Student: How does an antibody grip a surface where greasy side chains lie beside a polar, positively charged loop? It has to cover the first without leaving the second short of partners. That is the problem on the putative regulatory protein B0H94_103155 from Salsuginibacillus.

The target is: MNEKPINLGFGNMMPPGRIVSIVNSDSAPTKRLIQEARDRKMLIDVTNGRKTRSIILADSDHVILSAIQPETVAQRLHTTDEEE

The starting antibody Fv is: VH: EVQLQESGPSLVKPSQTLSLTCSVTGDSVSSKGWSWIRKFPGNKLEYMGYINPFGVTYYHPSLKSRISITRDTSKNQYYLQLNSVTTEDTATYYCASSSFDVWGAGTTVTVSS VL: DIVLTQSPATLSVTPGDSVSLSCRASQSVRDDLHWYQQKSHESPRLLIKYADERLSGIPSRFSGSGSGTDFTLSINSVETEDFGMYFCQQVYDDPFTFGGGTKLEIK

Structure prediction before any mutation:
């Protein structure tokens, strides 16, 4: 069970158990997903001005925008127990 | 509709601290990242740094020893503090969203004795 | 720091002309490049994000192209309200940096 936070980029740490899904920013419905979250004040943008690469859905219904590739986020979910 | 407005002094003496406020309306200061940018005489733009939704900051390396960006979620504001200013810090200061799609009107600060 | 070199420094044109403004990066910034217009006594206005994505409300006569190190802002049939300064900005790596600007002025 991975309990250590994972880095979503630039030191933005998230508990892995709160992640419901990781969505590639290139998929067709992503613009609507982002806009709906923005309209509900549930969008958290941690890209720091860089292009969004990953869209992370949290169990709190927040939508988190990250500049890290979705494969990298997924790898961090599998390896967080092995890092300091 | 998101709006940003800078406020603070227009004149600061050398060696003093420049303090500016950006008031955010139409969005929460904790929902996205917010930046400070300045424009020097001669049309040179410099990105100064940001504060993100989690309160994590980034500062331009040339300013790192003198800059602080903070926020107050209860007032929906974020702040720039620049210590030990010189005449070379004379510029128009802008607050902007980290996506750079929303900018304040800018405030001109002159550093002069 | 990534240096952005804009050319030409000044473009003098007649309304109706079509122009291209160049921005060249000292290293690849992929498509992480923005274009701004700034008129006298105004804040910068984001026109194009990520090399080619025009913002809502920006006239279709503006378009961006390029990737890597070479980027172009095109203005098809310049209008009188288009005169002013144009800046590029890279948002690929810290610190974000701006180009020196191109002044678009009436001939």
């Amino acid at each position: 069970m991975n309990e250590k936070p994972i880095n979503l980029g630039f030191g933005n740490m998230m508990p892995p158990g709160r992640i419901v899904s990781i969505v590639n920013s290139d998929s067709a419905p992503t613009k609507r997903l982002i806009q709906e979250a923005r309209d509900r004040k549930m969008l958290i943008d941690v890209t720091n001005g860089r292009k969004t690469r990953s869209i992370i859905l949290a169990d709190s219904d927040h939508v988190i925008l990250s500049a890290i590739q979705p494969e990298t986020v997924a790898q961090r979910l599998h390896t967080t127990d092995e890092e300091e | 509709e998101v709006q940003l407005q800078e406020s603070g002094p227009s004149l600061v003496k050398p060696s003093q601290t420049l303090s500016l406020t950006c008031s955010v309306t139409g969005d929460s200061v904790s929902s996205k990242g917010w930046s400070w940018i300045r424009k020097f005489p001669g049309n040179k733009l410099e990105y100064m740094g940001y504060i993100n939704p989690f309160g994590v900051t980034y500062y331009h390396p040339s300013l790192k020893s003198r800059i602080s960006i903070t926020r107050d979620t209860s007032k929906n504001q974020y702040y720039l503090q620049l210590n030990s200013v010189t005449t070379e810090d004379t510029a128009t200061y802008y607050c902007a969203s980290s996506s750079f799609d929303v900018w304040g009107a800018g405030t001109t600060v002159t550093v002069s004795s | 720091d990534i240096v952005l070199t804009q050319s030409p420094a000044t473009l003098s044109v007649t309304p109706g002309d079509s122009v291209s403004l160049s921005c060249r990066a000292s290293q690849s910034v992929r498509d992480d490049l923005h274009w701004y217009q700034q008129k006298s006594h105004e804040s910068p206005r984001l026109l194009i994000k990520y090399a080619d994505e025009r913002l809502s409300g920006i006239p279709s006569r503006f378009s961006g192209s390029g990737s890597g190190t070479d980027f172009t802002l095109s203005i098809n049939s310049v209008e009188t309200e288009d005169f002013g300064m144009y800046f590029c900005q890279q948002v690929y790596d810290d610190p974000f940096t701006f180009g020196g600007g191109t002044k678009l002025e009436i001939k």

Tutor: The structures here are models, so every effect on binding is a prediction rather than a measurement. HC and LC mark the binder's heavy and light chains, each numbered sequentially, and residues without a prefix belong to the target. Each mutant is compared with the parent, the best design up to that point.

Student: HC Y50 lies against N48 and hydrogen-bonds to it, while LC D31 forms a salt bridge with K51. What happens to predicted affinity when HC Y50S and LC D31E are introduced together?

Tutor: Predicted affinity falls, so the parent stays. The mutant has no reliable placement on the target. Serine may be too short and glutamate too long, but their effects can't be separated.

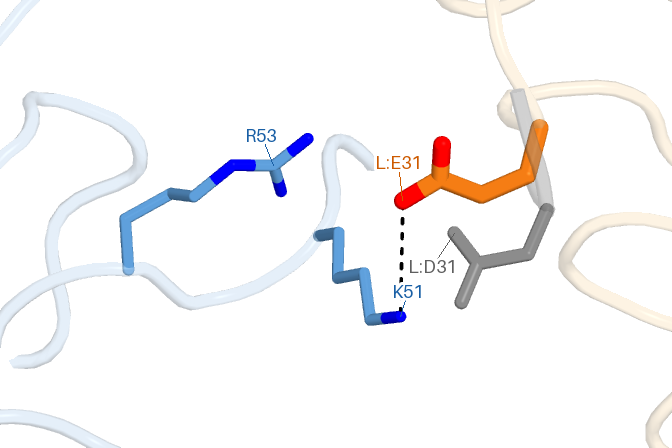
LC D31E near K51 and R53, with the old side chain gray, the new one orange and target residues blue. Only one of the repeated predictions is pictured each time, with dashes for its possible hydrogen bonds; the discussion ignores those that don't recur across predictions.

Student: HC P53, in CDR-H2, rests on I44, D45 and V46. Is HC P53I positive, negative or null for computed affinity?

Tutor: Null, most likely, and proline is kept. Isoleucine contacts only I44, while LC D32 gains a salt bridge with R53. The loss and gain may roughly cancel.

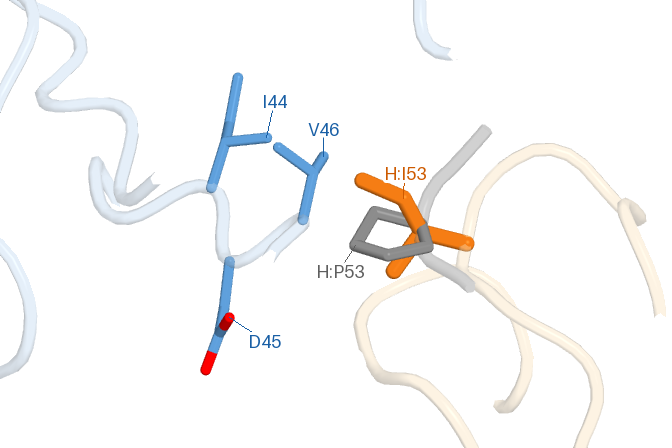
HC P53I beside I44, D45 and V46.

Student: HC S31, in CDR-H1, only grazes L43, I44 and D45. What is HC S31W predicted to do to target engagement?

Tutor: Probably stronger engagement, and this becomes the parent. Tryptophan lies against R38, L43 and D45, and its backbone hydrogen-bonds to that of D45. HC D27 also pairs with R38 and HC N52 bonds to N48, though LC Y50 loses its packing against R50. The broad ring plausibly covers surface that serine leaves open.

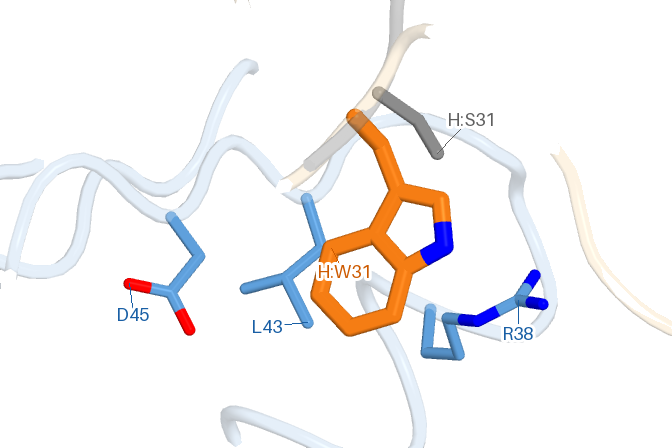
HC S31W with R38, L43 and D45.

Student: HC V56, in CDR-H2, just brushes F10, G11 and N12. Would ordering HC V56G be expected to give me a better binder?

Tutor: No, a much worse one is predicted, so valine stays. The model finds no dependable way to dock it. Those faint contacts hardly explain the loss; glycine's flexibility may unsettle the binder's loop.

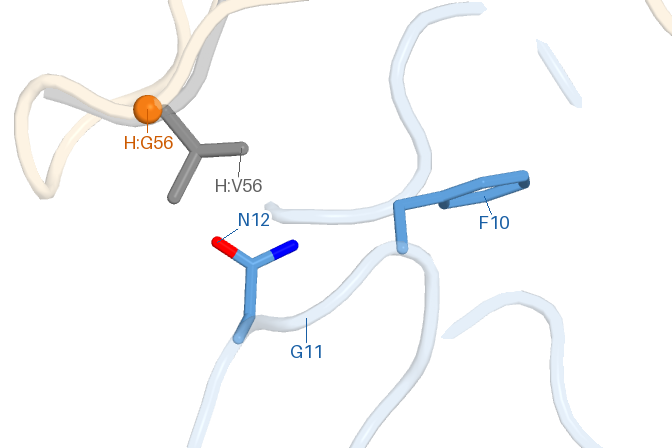
HC V56G near F10, G11 and N12.

Student: In that same loop, HC N52 hydrogen-bonds to N12 and N48. Is modelled binding stronger or weaker with HC N52G?

Tutor: Stronger, by prediction, and the edit is carried forward. Glycine makes no lasting contact itself. LC Y50 now bonds to the G49 backbone and lies against R50, and LC E53 pairs with K51. Meanwhile HC Y50 loses its bond to N48, and LC F96 its contact with G49. Removing the side chain may let the whole interface settle more comfortably.

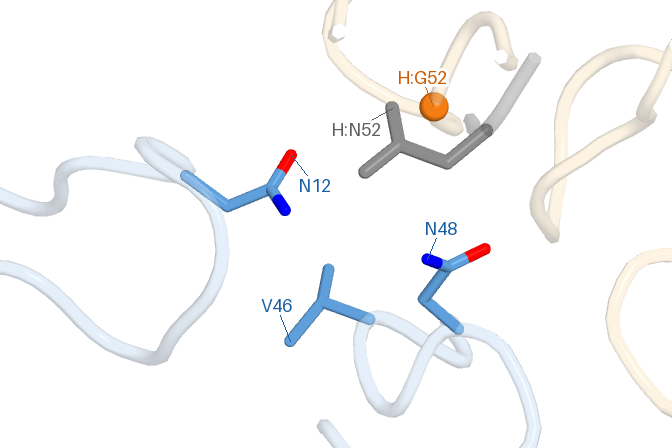
HC N52G with N12, V46 and N48.

Student: HC D27 has its salt bridge with R38, and HC S35 scarcely reaches N48. Would HC D27Y with HC S35D be expected to raise or lower binding?

Tutor: It is predicted to lower it sharply, and neither edit is kept. No trustworthy complex emerges. Losing an ion pair could be costly, as could burying a new charge near N48, but neither is isolated here.

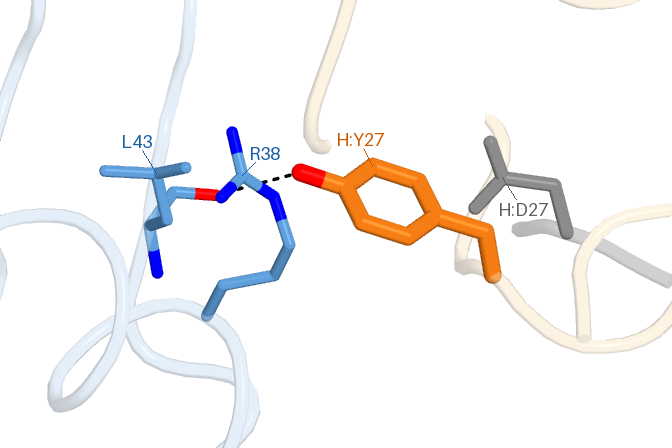
HC D27Y near R38 and L43.

Student: HC S98, in CDR-H3, sits against N48. How does computed affinity respond to HC S98R?

Tutor: Computed affinity falls, so serine remains. Arginine still contacts N48, but the binder shifts. HC W31 leaves R38 and L43 for H62, and HC D27 loses R38. New salt bridges from LC D31 and LC D32 to R50 apparently don't compensate. A long positive side chain may fit poorly beside this basic loop.

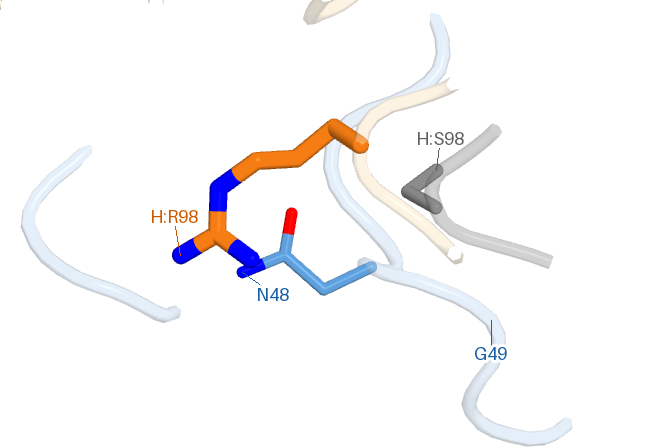
HC S98R beside N48 and G49.

Student: HC W31 now covers R38, L43, I44 and D45, and bonds to D45 backbone to backbone. How would you rate HC W31F?

Tutor: Negative for predicted affinity, so tryptophan stays. Phenylalanine keeps the backbone bond but rests on K41 instead, and the bridge from HC D27 to R38 disappears. Since serine also does less well, this patch seems to need the larger double ring.

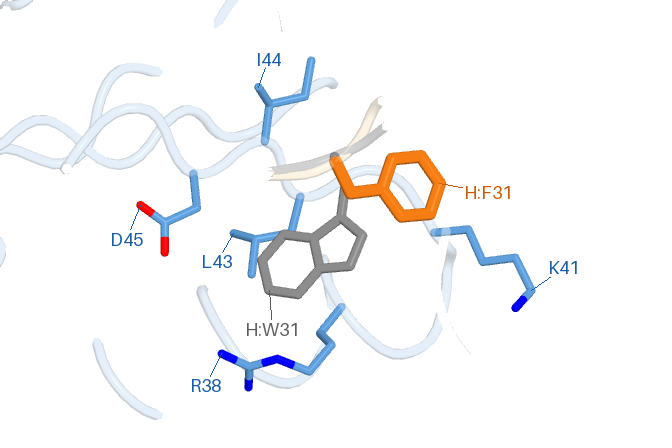
HC W31F among R38, K41, L43, I44 and D45.

Student: HC D27 pairs with R38, and LC D94, in CDR-L3, with R50. Predict the consequence of HC D27W plus LC D94V.

Tutor: Probably weaker engagement, and the parent is unchanged. The new tryptophan finds no stable contact, and valine only skims R50. HC W31 trades R38, L43 and its backbone bond for K41. HC K32 pairs with D45 and LC D93 with R50, but these seem poor replacements. Either edit, or both, could be responsible.

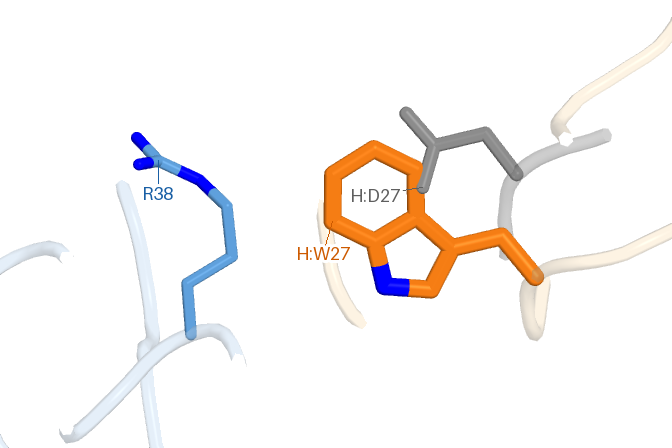
HC D27W near R38.

Student: HC Y50, in CDR-H2, now bonds to the F10 backbone and leans on N48. Is HC Y50D predicted to be a better binder?

Tutor: No, it is expected to be far worse, and it is dropped. Aspartate hardly reaches N48. LC Y50 loses its bond to G49 and LC E53 its bridge to K51, although LC D32 gains one to R53. A carboxylate among these neutral neighbours probably sheds water without finding a countercharge.

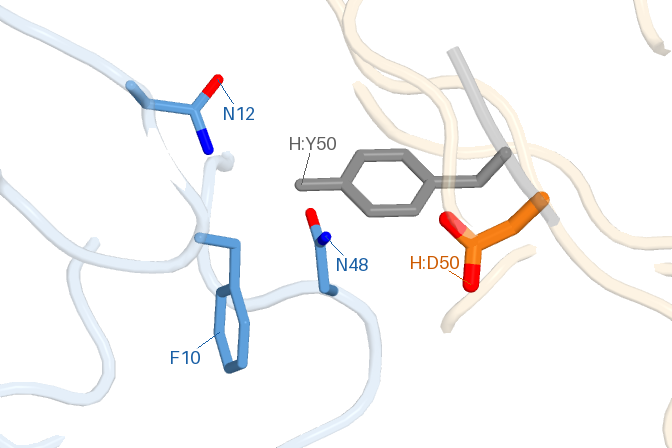
HC Y50D with F10, N12 and N48.

Student: In CDR-L3, LC Y92 makes a backbone hydrogen bond with R50, and LC F96 lies against that arginine. Is predicted binding stronger or weaker with LC Y92H and LC F96Y?

Tutor: Stronger in the model, and both edits enter the parent. Histidine touches R50 only lightly, and LC E53 loses its bridge to K51. Tyrosine lies against N48 and R50, hydrogen-bonding to the backbone of N48 and to R50. Its hydroxyl offers a plausible explanation, but the credit belongs to the pair.

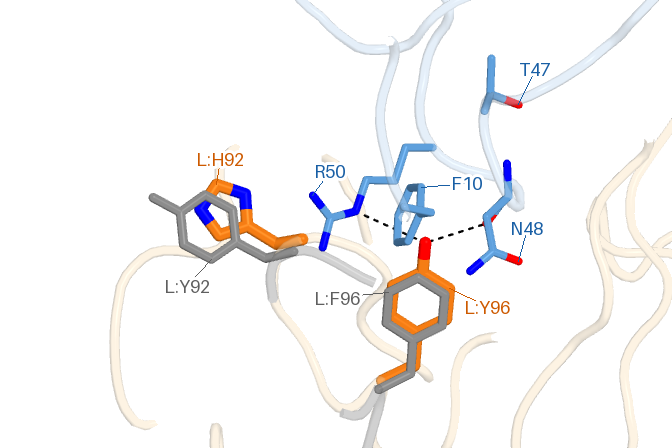
LC F96Y and LC Y92H with F10, T47, N48 and R50.

Student: LC D32 is in glancing contact with K51 and R53, and LC V91 with G49 and R50. Is LC D32W with LC V91H predicted to raise or lower binding?

Tutor: The pair is expected to lower it greatly, so both edits are discarded. The mutant's position on the target is left uncertain. Two larger side chains may crowd the target's loop, and an acid near two basic residues is lost as well.

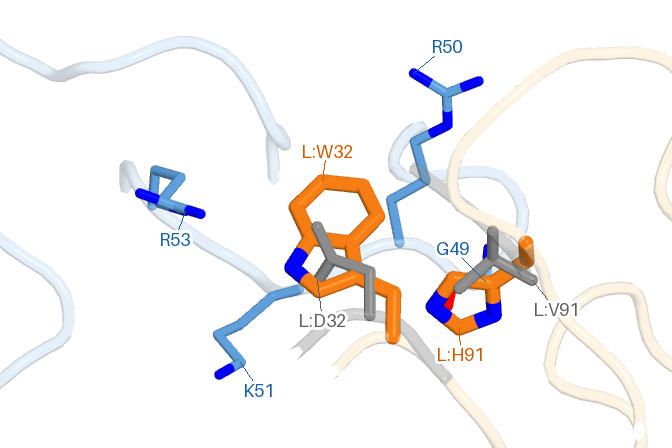
LC V91H and LC D32W with G49, R50, K51 and R53.

Student: HC F54 nestles against N12, I44 and V46, and LC D31 pairs with K51. What happens to modelled affinity with HC F54Y and LC D31W?

Tutor: Predicted affinity falls steeply, and the parent stands. Tyrosine keeps the same neighbours, while the new tryptophan holds no consistent contact. LC E53 picks up K51, but HC W31 slips from R38 and L43 to K41, and HC D27 loses R38. Removing the acid is a natural suspect, though the added hydroxyl can't be cleared.

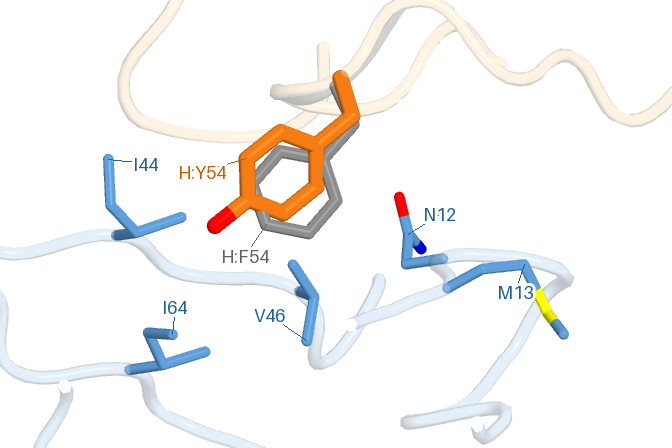
HC F54Y with N12, M13, I44 and V46.

Student: In the current parent, HC Y50 contacts F10 and N48 and hydrogen-bonds to N12. Is HC Y50N positive, negative or null?

Tutor: Positive for predicted affinity, and it becomes the parent. Asparagine sits against N48 and hydrogen-bonds to it, while HC S98 loses a backbone bond to G49. A neutral amide can both donate and accept hydrogen bonds, which may explain why it fares so differently from aspartate. Serine may lack the reach, though that mutant has a second edit and all three have different parents.

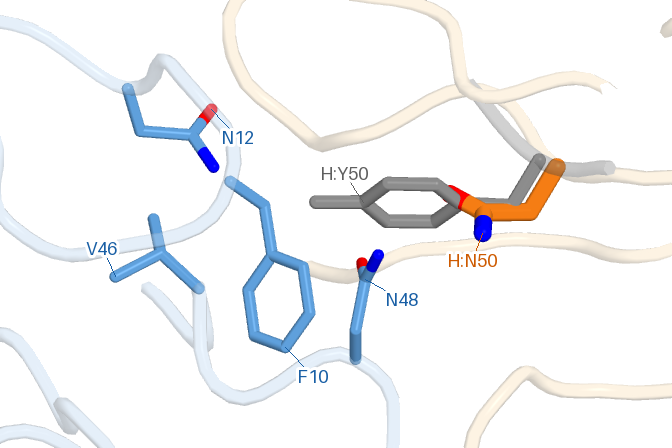
HC Y50N with F10, N12, V46 and N48.

Student: HC K32, in CDR-H1, lies along D45. What would HC K32Q mean for predicted engagement?

Tutor: Probably weaker engagement, so lysine stays. Glutamine makes only marginal contact with D45. HC S98 regains its bond to G49, but HC W31 comes off R38 and L43, and HC D27 loses R38. Lysine's length and charge may help hold CDR-H1 in place.

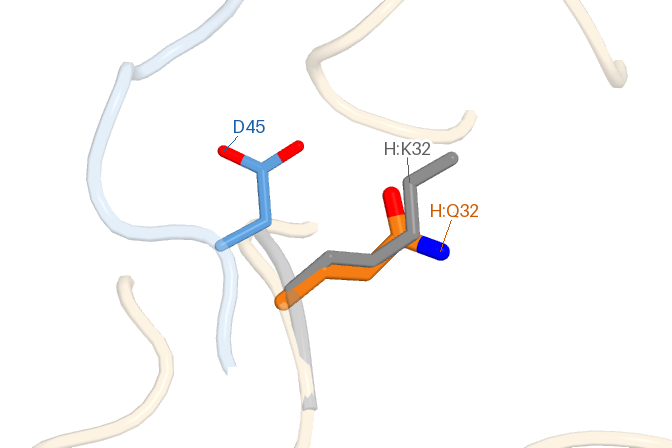
HC K32Q beside D45.

Student: LC Y96 bonds to the N48 backbone and to R50, which it also lies against. Would LC Y96I be expected to give me a better binder?

Tutor: No, a worse one is predicted, and tyrosine is retained. Isoleucine scarcely meets R50. Contacts from HC V56 to G11 and HC S98 to N48 also go, as does the backbone bond between LC H92 and R50. Greasy bulk alone seems unable to replace a ring bearing a hydroxyl.

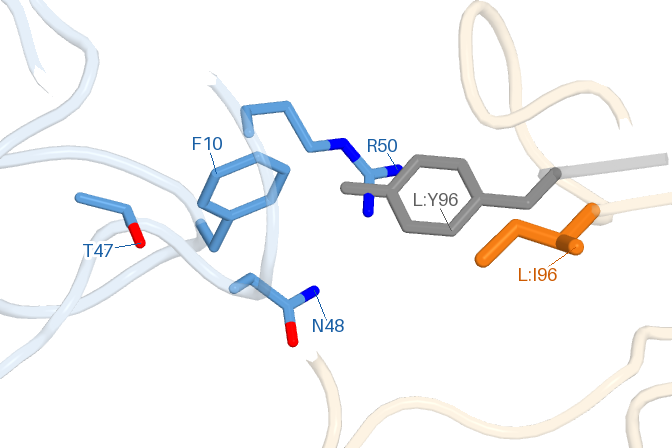
LC Y96I with F10, T47, N48 and R50.

Student: Which design comes out best overall?

Tutor: The one carrying HC S31W, HC Y50N, HC N52G, LC Y92H and LC F96Y. It is predicted to bind far better than the start, with moderate confidence in the modelled interface.

Its sequence is: VH: EVQLQESGPSLVKPSQTLSLTCSVTGDSVSWKGWSWIRKFPGNKLEYMGNIGPFGVTYYHPSLKSRISITRDTSKNQYYLQLNSVTTEDTATYYCASSSFDVWGAGTTVTVSS VL: DIVLTQSPATLSVTPGDSVSLSCRASQSVRDDLHWYQQKSHESPRLLIKYADERLSGIPSRFSGSGSGTDFTLSINSVETEDFGMYFCQQVHDDPYTFGGGTKLEIK

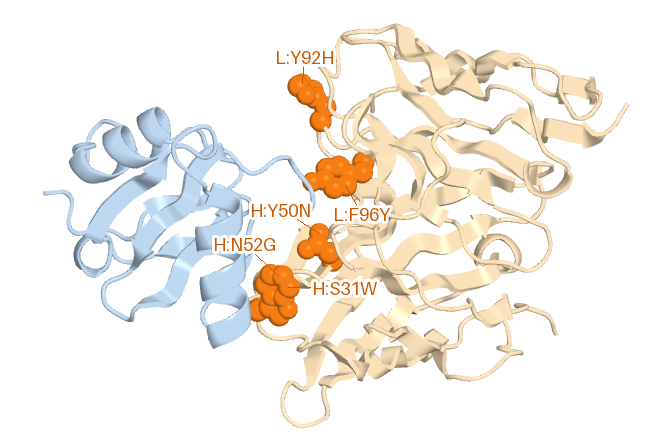
The whole final complex, with the target pale blue, the binder pale orange and side chains that differ from the start as orange spheres.

Student: So what does this target want from a binder?

Tutor: Over R38 and the stretch from L43 to V46, the predictions favor broad coverage: tryptophan at HC 31, supported by HC K32, with HC P53 and HC F54 alongside. Around N48, they favor compact, neutral residues such as HC N50 and HC S98, with glycine at HC 52. Along the loop from N48 to K51, they favor tyrosines that both pack and hydrogen-bond, at LC 50 and LC 96. Acids meet the basic side chains: HC D27 for R38, LC D94 for R50, and LC D31 and LC E53 for K51.

The predictions disfavor a charge at HC 50 or HC 98, a smaller ring at HC 31, isoleucine at LC 96 and glycine at HC 56. Swapping the binder's acids for bulky hydrophobic residues also looks unwise, although that evidence comes only from paired edits.